The target is a DUF3892 domain-containing protein from Crossiella.

Target sequence: MEVRITHIHLSGGETYRHIQSVRWQNADNSSEWDTDSTATMVGRLRRGWRVFVWSGWSKVEVVAVGGRYLSTETGGQLSQELLKLPRF

Starting nanobody binder, numbered sequentially along its chain: DVQLVESGGGLVQPGGSLRLSCAASGFTVSDYLMGWFRQAPGKEREFIGTIGSDGDYKWYAVSEKGRFTISRDNSKNTLYLQMNSLRPEDTAVYYCARRDFFRGLGSKTYWGQGTLVTVSS

A model of the two together, with the target as the first chain:
Amino acid sequence: MEVRITHIHLSGGETYRHIQSVRWQNADNSSEWDTDSTATMVGRLRRGWRVFVWSGWSKVEVVAVGGRYLSTETGGQLSQELLKLPRF
Amino acid sequence: DVQLVESGGGLVQPGGSLRLSCAASGFTVSDYLMGWFRQAPGKEREFIGTIGSDGDYKWYAVSEKGRFTISRDNSKNTLYLQMNSLRPEDTAVYYCARRDFFRGLGSKTYWGQGTLVTVSS
Repeated sequence: MEVRITHIHLSGGETYRHIQSVRWQNADNSSEWDTDSTATMVGRLRRGWRVFVWSGWSKVEVVAVGGRYLSTETGGQLSQELLKLPRF
Repeated sequence: DVQLVESGGGLVQPGGSLRLSCAASGFTVSDYLMGWFRQAPGKEREFIGTIGSDGDYKWYAVSEKGRFTISRDNSKNTLYLQMNSLRPEDTAVYYCARRDFFRGLGSKTYWGQGTLVTVSS
């Protein structure tokens, strides 16, 4: 399954560790969308889902950090692209 | 067929403002990642900024630092670039673009024909 995270919900702060849930849509069908907790999305990544965000003109892959948190990776390095997304 | 037609270019004095339009046909602009680029004489095409399908996502190249604003009017299927505090180095042909991401590694960009902006004292 390939999906794009479009929005984030933060709780308790403004760092990647404070992402409580995400809104996502199917990469091939934007009418298929849902909201999942961070824990659920980490579980989906573990099960082989490919999860992306848009960063400027590119797409960037979302990864699990410490098996607990969502972040992004650019060129093999962690980045903070999720924090640039609109809130819900 | 996908078409993008830029308009609104022209001659403007330094410090002035100009709003460019990109009329789209063959698709709905709110469904895609849309962006603005420019190409100065003898230079490579340069990314200015983008607006996402959800309307809340906007991203600007660091070089534009608050002088340019991207917006759209879904009822007119039209993308806009508001340019303020223009400088001679902003002289370029301005292009709007649509980005398609395919599953896996593929992507495609659709380009407009461009509109010329000249900033001259």

Every structure and binding outcome here comes from prediction, and none has been measured.

The first variant, G35→D + Y57→E, is expected to reduce affinity sharply relative to the starting design, our initial baseline. Binder G35 in CDR1 grazes target W57, while binder Y57 in CDR2 hydrogen-bonds to the backbone of target W54 and G56 and rests against W54 and L85. The variant has no reliable pose. Placing acids beside these hydrophobic groups may be costly.

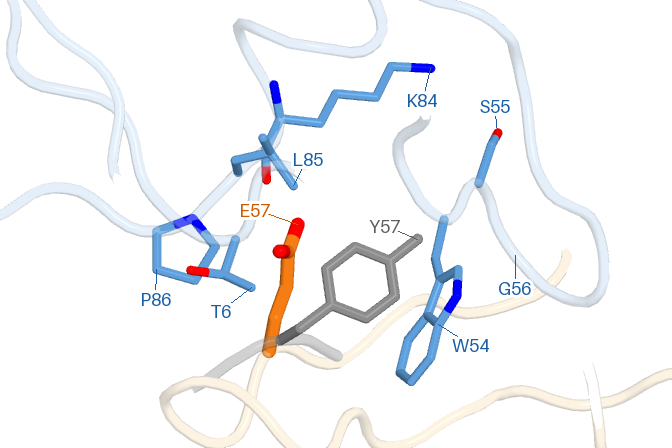
Binder Y57→E is overlaid on the baseline pose near target W54, G56 and L85, with the old side chain gray, the new one orange and target residues blue. In every panel, a dashed line is a polar contact in that particular model; the description keeps to bonds found in a majority of the models.

For F101→Q + G104→W, both in CDR3, the predicted effect is negative. Binder F101 lies against target W54, S58 and K59, and the G104 backbone hydrogen-bonds to target E2 and K59. No dependable complex emerges, so lost aromatic packing and added bulk both remain possible causes.

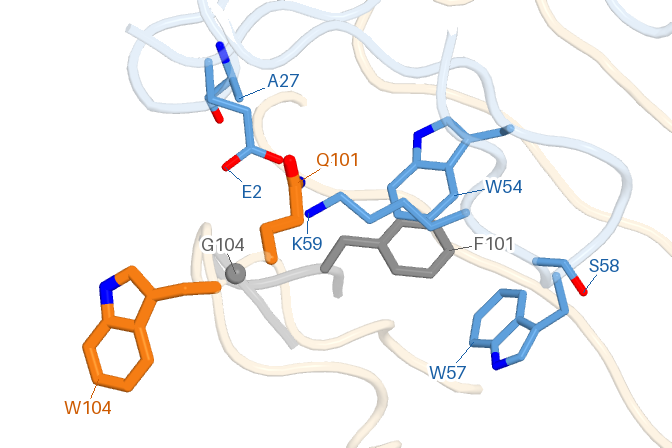
Binder F101→Q + G104→W is shown with target E2, W54, S58 and K59.

R103→S in CDR3 leaves predicted affinity about the same. The arginine contacts target E2 and forms a salt bridge with target D28, whereas serine hardly reaches either. That bridge appears dispensable.

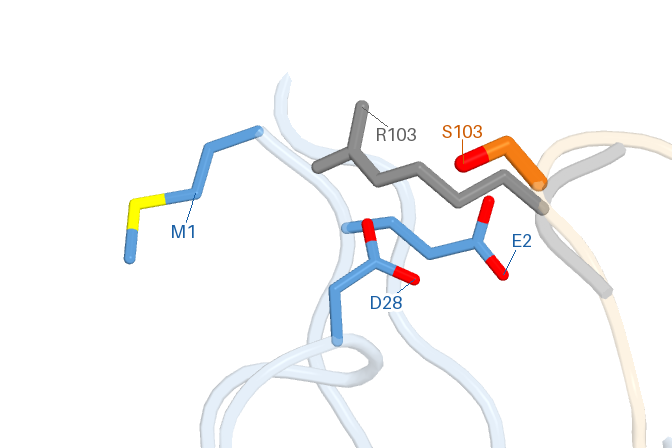
Binder R103→S appears beside target E2 and D28.

The predicted effect of S53→D + Y57→D in CDR2 is neutral. Binder position 53 exchanges a hydrogen bond to target R4 for a salt bridge and adds packing against target W54. Binder D57 gives up the tyrosine's contacts and meets target P86, which binder D56 releases. The gain may offset the loss, but either way tyrosine is not indispensable here.

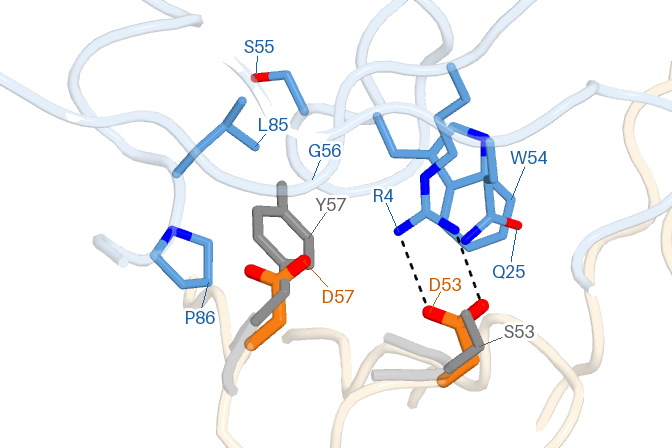
Binder S53→D + Y57→D is drawn with target R4, W54 and P86.

G35→D + G52→R is expected to reduce affinity greatly. Binder G35 only brushes target W57, and G52 in CDR2 only brushes target W54. Glycines often occupy spots too tight for a side chain, but without a trustworthy pose, crowding remains a guess.

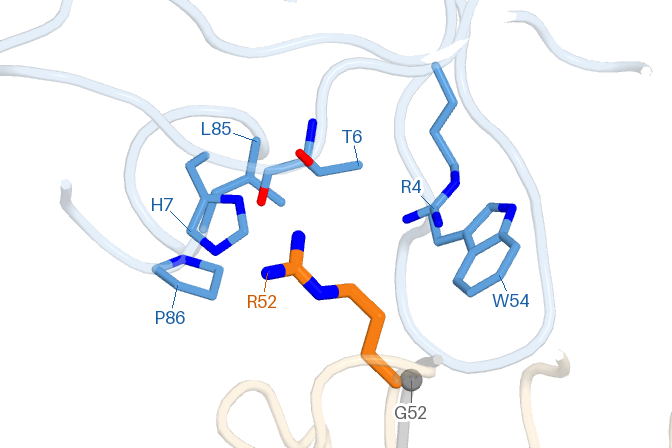
Binder G52→R is overlaid on the baseline pose near target R4, H7 and W54.

With G35→D alone, the predicted effect is strongly negative, and again no convincing pose forms. This edit could therefore account for both earlier losses that include it. The space beside target W57 probably cannot accommodate a charged carboxylate.

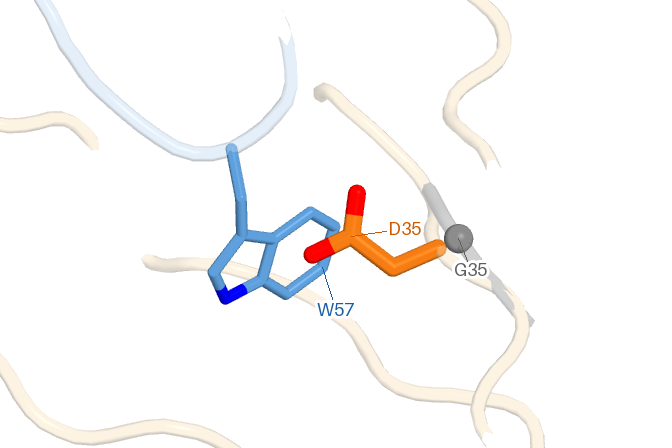
Binder G35→D is overlaid on the baseline pose beside target W57.

S30→D + G104→S makes little difference to expected affinity. Binder position 30 in CDR1 has no lasting contact before or after. Position 104 loses its backbone bonds, and binder F102 loses its bond to target K59, while binder D31 gains one to target S30. These CDR3 backbone bonds seem replaceable.

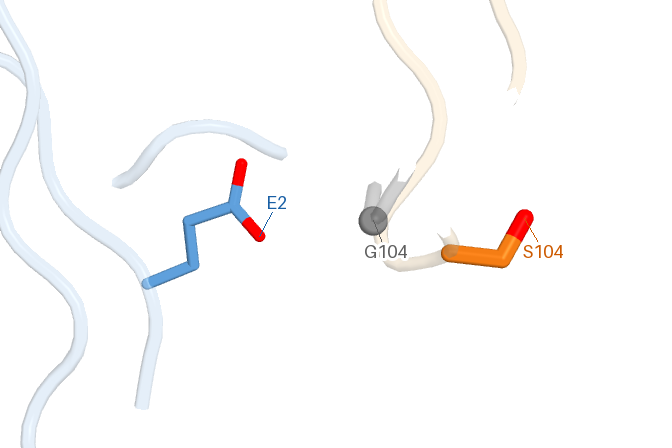
Binder G104→S is shown near target E2.

A large drop in affinity is expected from Y57→Q + R99→M. The edits remove the binder tyrosine that meets target W54 and L85, and the CDR3 arginine that lies against target W57. The variant cannot be placed with confidence, and neither edit can be singled out.

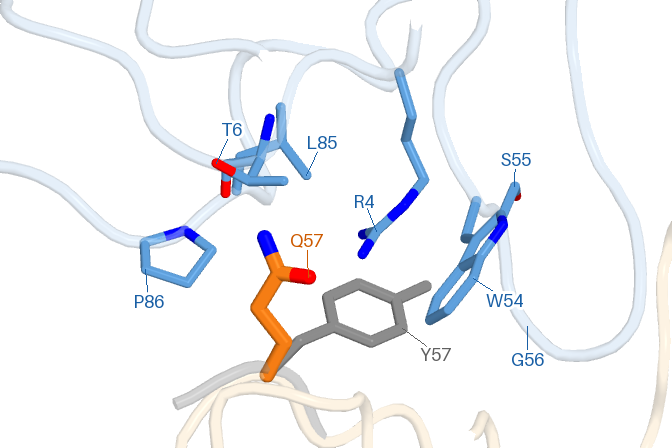
Binder Y57→Q is overlaid on the baseline pose near target W54, G56 and L85.

Y57→E + A97→R has a strongly negative predicted effect. Binder A97 in CDR3 presents just a methyl group to target W57, so arginine may overfill that space while glutamate removes the CDR2 aromatic ring. No reliable pose is available to check this.

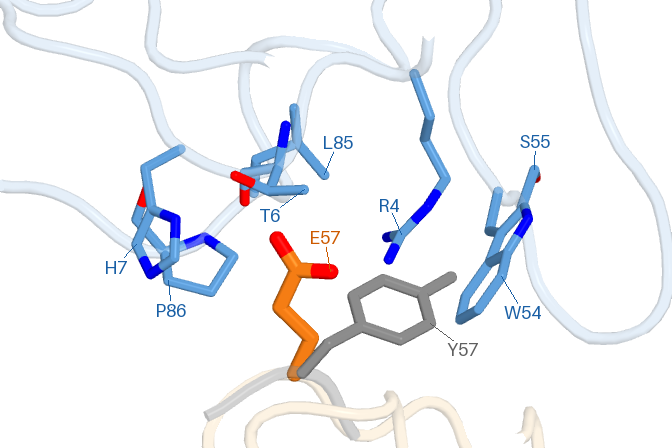
Binder Y57→E is overlaid on the baseline pose near target W54, L85 and P86.

S53→N + R99→K is expected to enhance affinity, and the pair becomes the baseline. Binder N53 keeps the hydrogen bond to target R4. K99 still lies against target W57 and now bonds to its backbone, while binder T109 gains both packing and a hydrogen bond there. Fuller engagement of this tryptophan may explain the gain, though the edits are not tested separately.

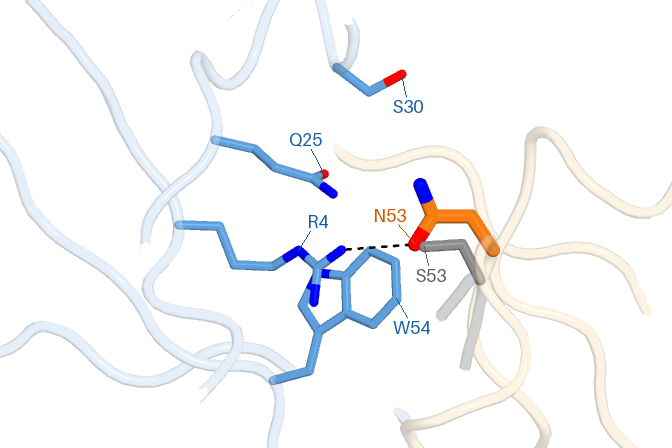
Binder S53→N appears with target R4, Q25 and W54.

Against this new baseline, Y57→T + G104→W is expected to reduce affinity substantially. Binder T57 scarcely reaches target P86, and W104 finds no stable partner, so both positions forfeit their former contacts. Binder F102 also loses its bond to target K59, and T109 lets go of target W57. Here nothing appears to compensate.

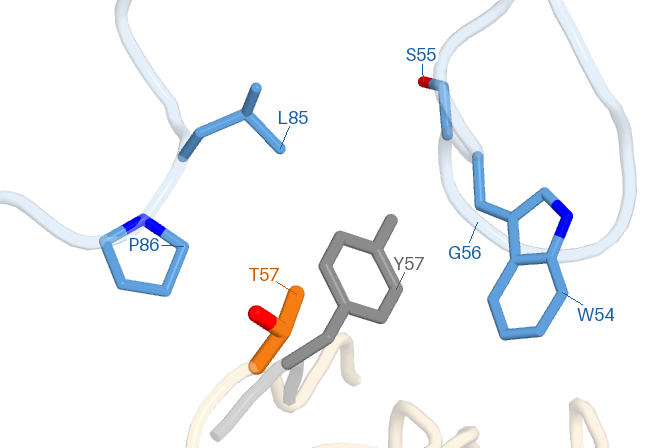
Binder Y57→T is drawn with target W54, G56, L85 and P86.

The predicted effect of D54→I + A97→L is strongly negative. In CDR2, binder I54 settles against target T6 and H7, where aspartate only skimmed H7, and L97 still contacts target W57. However, binder Y57 gains target P86 while losing its packing with W54 and its bond to G56. The larger leucine might shift the binder, but isoleucine could also be responsible.

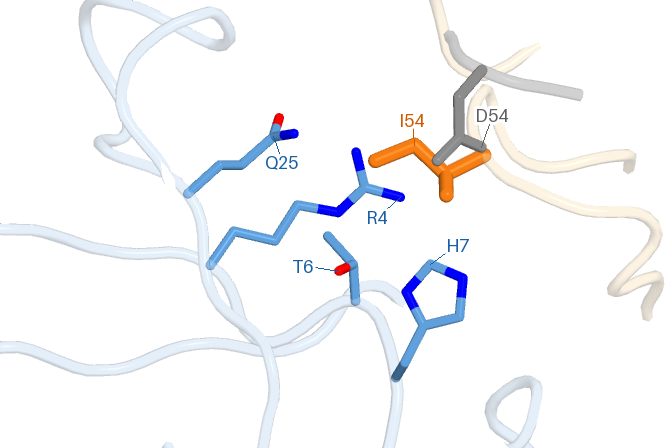
Binder D54→I is shown among target R4, T6, H7 and Q25.

M34→D in CDR1 has a positive predicted effect and is carried forward. Both side chains make only marginal contact with target W57, so the benefit is probably indirect, perhaps through reshaping the loop. Binder D31 gains a salt bridge to target R4 and packing with W54, and binder L33 reaches target S58. In exchange, binder F47 leaves target G56, and binder Y57 and F102 lose hydrogen bonds to target W54 and K59, respectively.

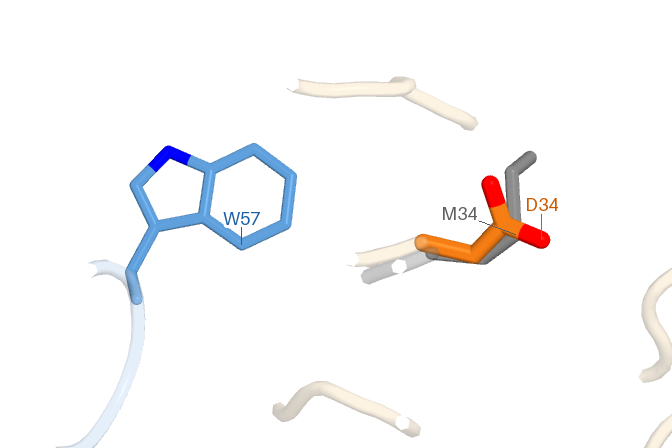
Binder M34→D appears near target W57.

D31→E + F101→E is expected to reduce affinity markedly. Binder E31 keeps the salt bridge to target R4 but not the one to K59. E101 contacts target K59 and makes a backbone bond to it, yet loses the ring's packing against W54 and S58. Binder D54 gains a bridge to target R4 as N53 loses its bond there. Losing the aromatic ring is a plausible cause, consistent with the earlier F101→Q variant.

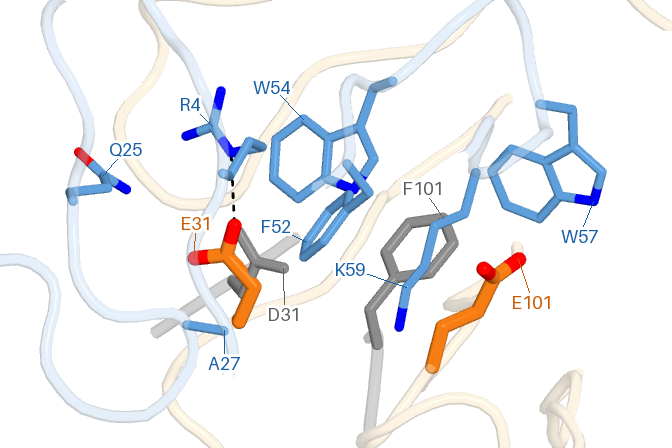
Binder D31→E + F101→E is drawn with target R4, A27, W54 and K59.

For T50→L + D56→S in CDR2, the predicted effect is positive, and both edits join the baseline. Binder L50 covers target G56 as well as W57, where threonine now meets only W57, while S56 surrenders the aspartate's hydrogen bond to target H7. Hydrogen bonds form from binder S30, D54 and F102 to target S30, Q25 and K59, respectively, although binder D31, L33 and F47 each lose some packing. Leucine may suit the target loop better, but the credit belongs to the pair.

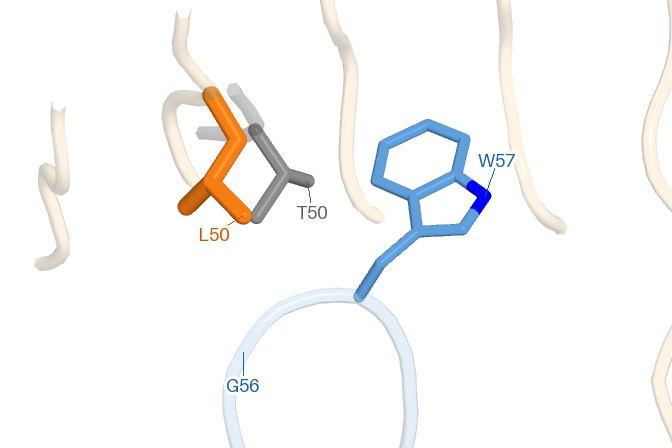
Binder T50→L is shown beside target G56 and W57.

Expected affinity is essentially unchanged by K99→R, so the baseline keeps lysine. Both residues lie against target W57 and bond to its backbone. In this setting either long, basic side chain serves, which cautions against crediting lysine alone for the earlier gain.

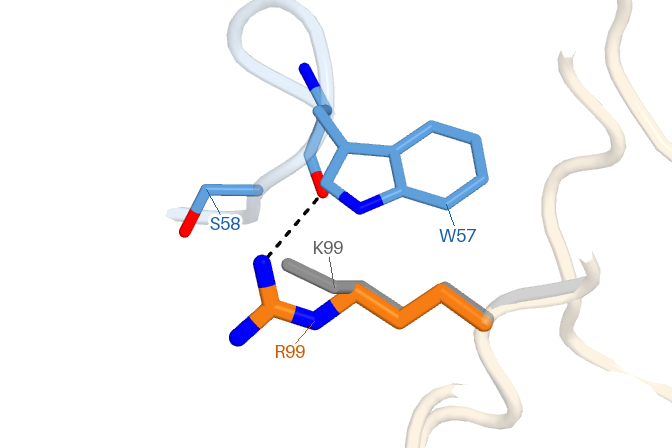
Binder K99→R appears with target W57 and S58.

S30→D + F101→L is expected to reduce affinity severely. In the baseline, binder S30 bonds to the backbone of target S30, and F101 covers target W54, S58 and K59; the variant yields no credible pose. The earlier tolerance of S30→D casts suspicion on the lost ring, although the serine had no steady contact to lose then.

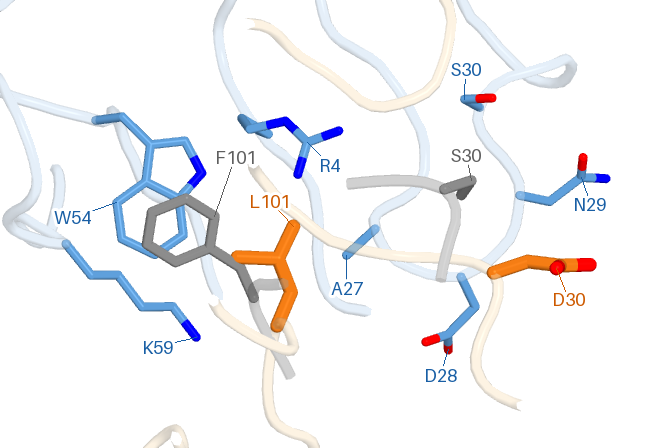
Binder S30→D + F101→L is drawn with target N29, S30, W54 and K59.

The best design overall carries M34→D + T50→L + S53→N + D56→S + R99→K. Together these edits are expected to enhance affinity greatly over the start, and the interface is predicted with confidence.

Final sequence: DVQLVESGGGLVQPGGSLRLSCAASGFTVSDYLDGWFRQAPGKEREFIGLIGNDGSYKWYAVSEKGRFTISRDNSKNTLYLQMNSLRPEDTAVYYCARKDFFRGLGSKTYWGQGTLVTVSS

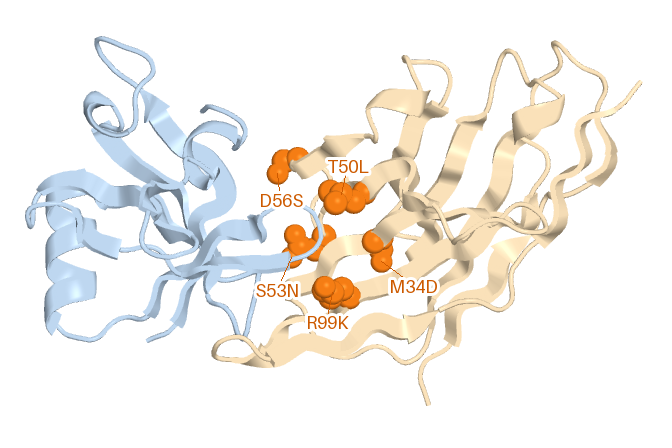
The whole final complex shows the target in pale blue and the binder in pale orange, with side chains that differ from the start as orange spheres.

The predictions favor a binder that surrounds target W57 and covers target W54. Around W57, that means hydrophobic side chains at binder positions 33, 37 and 50, small residues at 35 and 97, and lysine or arginine at 99. Target W54 is met by binder L33, Y57 and F101. Phenylalanine at 101 looks worth keeping, since every variant replacing it fares worse, though each carries a second edit. Tyrosine is the safer choice at 57, where the only tolerated replacement is aspartate alongside S53→D.

Around this core, the predictions favor polar partners for target R4 and Q25, supplied by binder D31, N53 and D54, along with aspartate at 34, which seems to act indirectly. The binder's R103 salt bridge and G104 backbone bonds appear less important. The clearest thing to avoid is aspartate at binder position 35. Paired edits also argue against bulky residues at 97 and tryptophan at 104.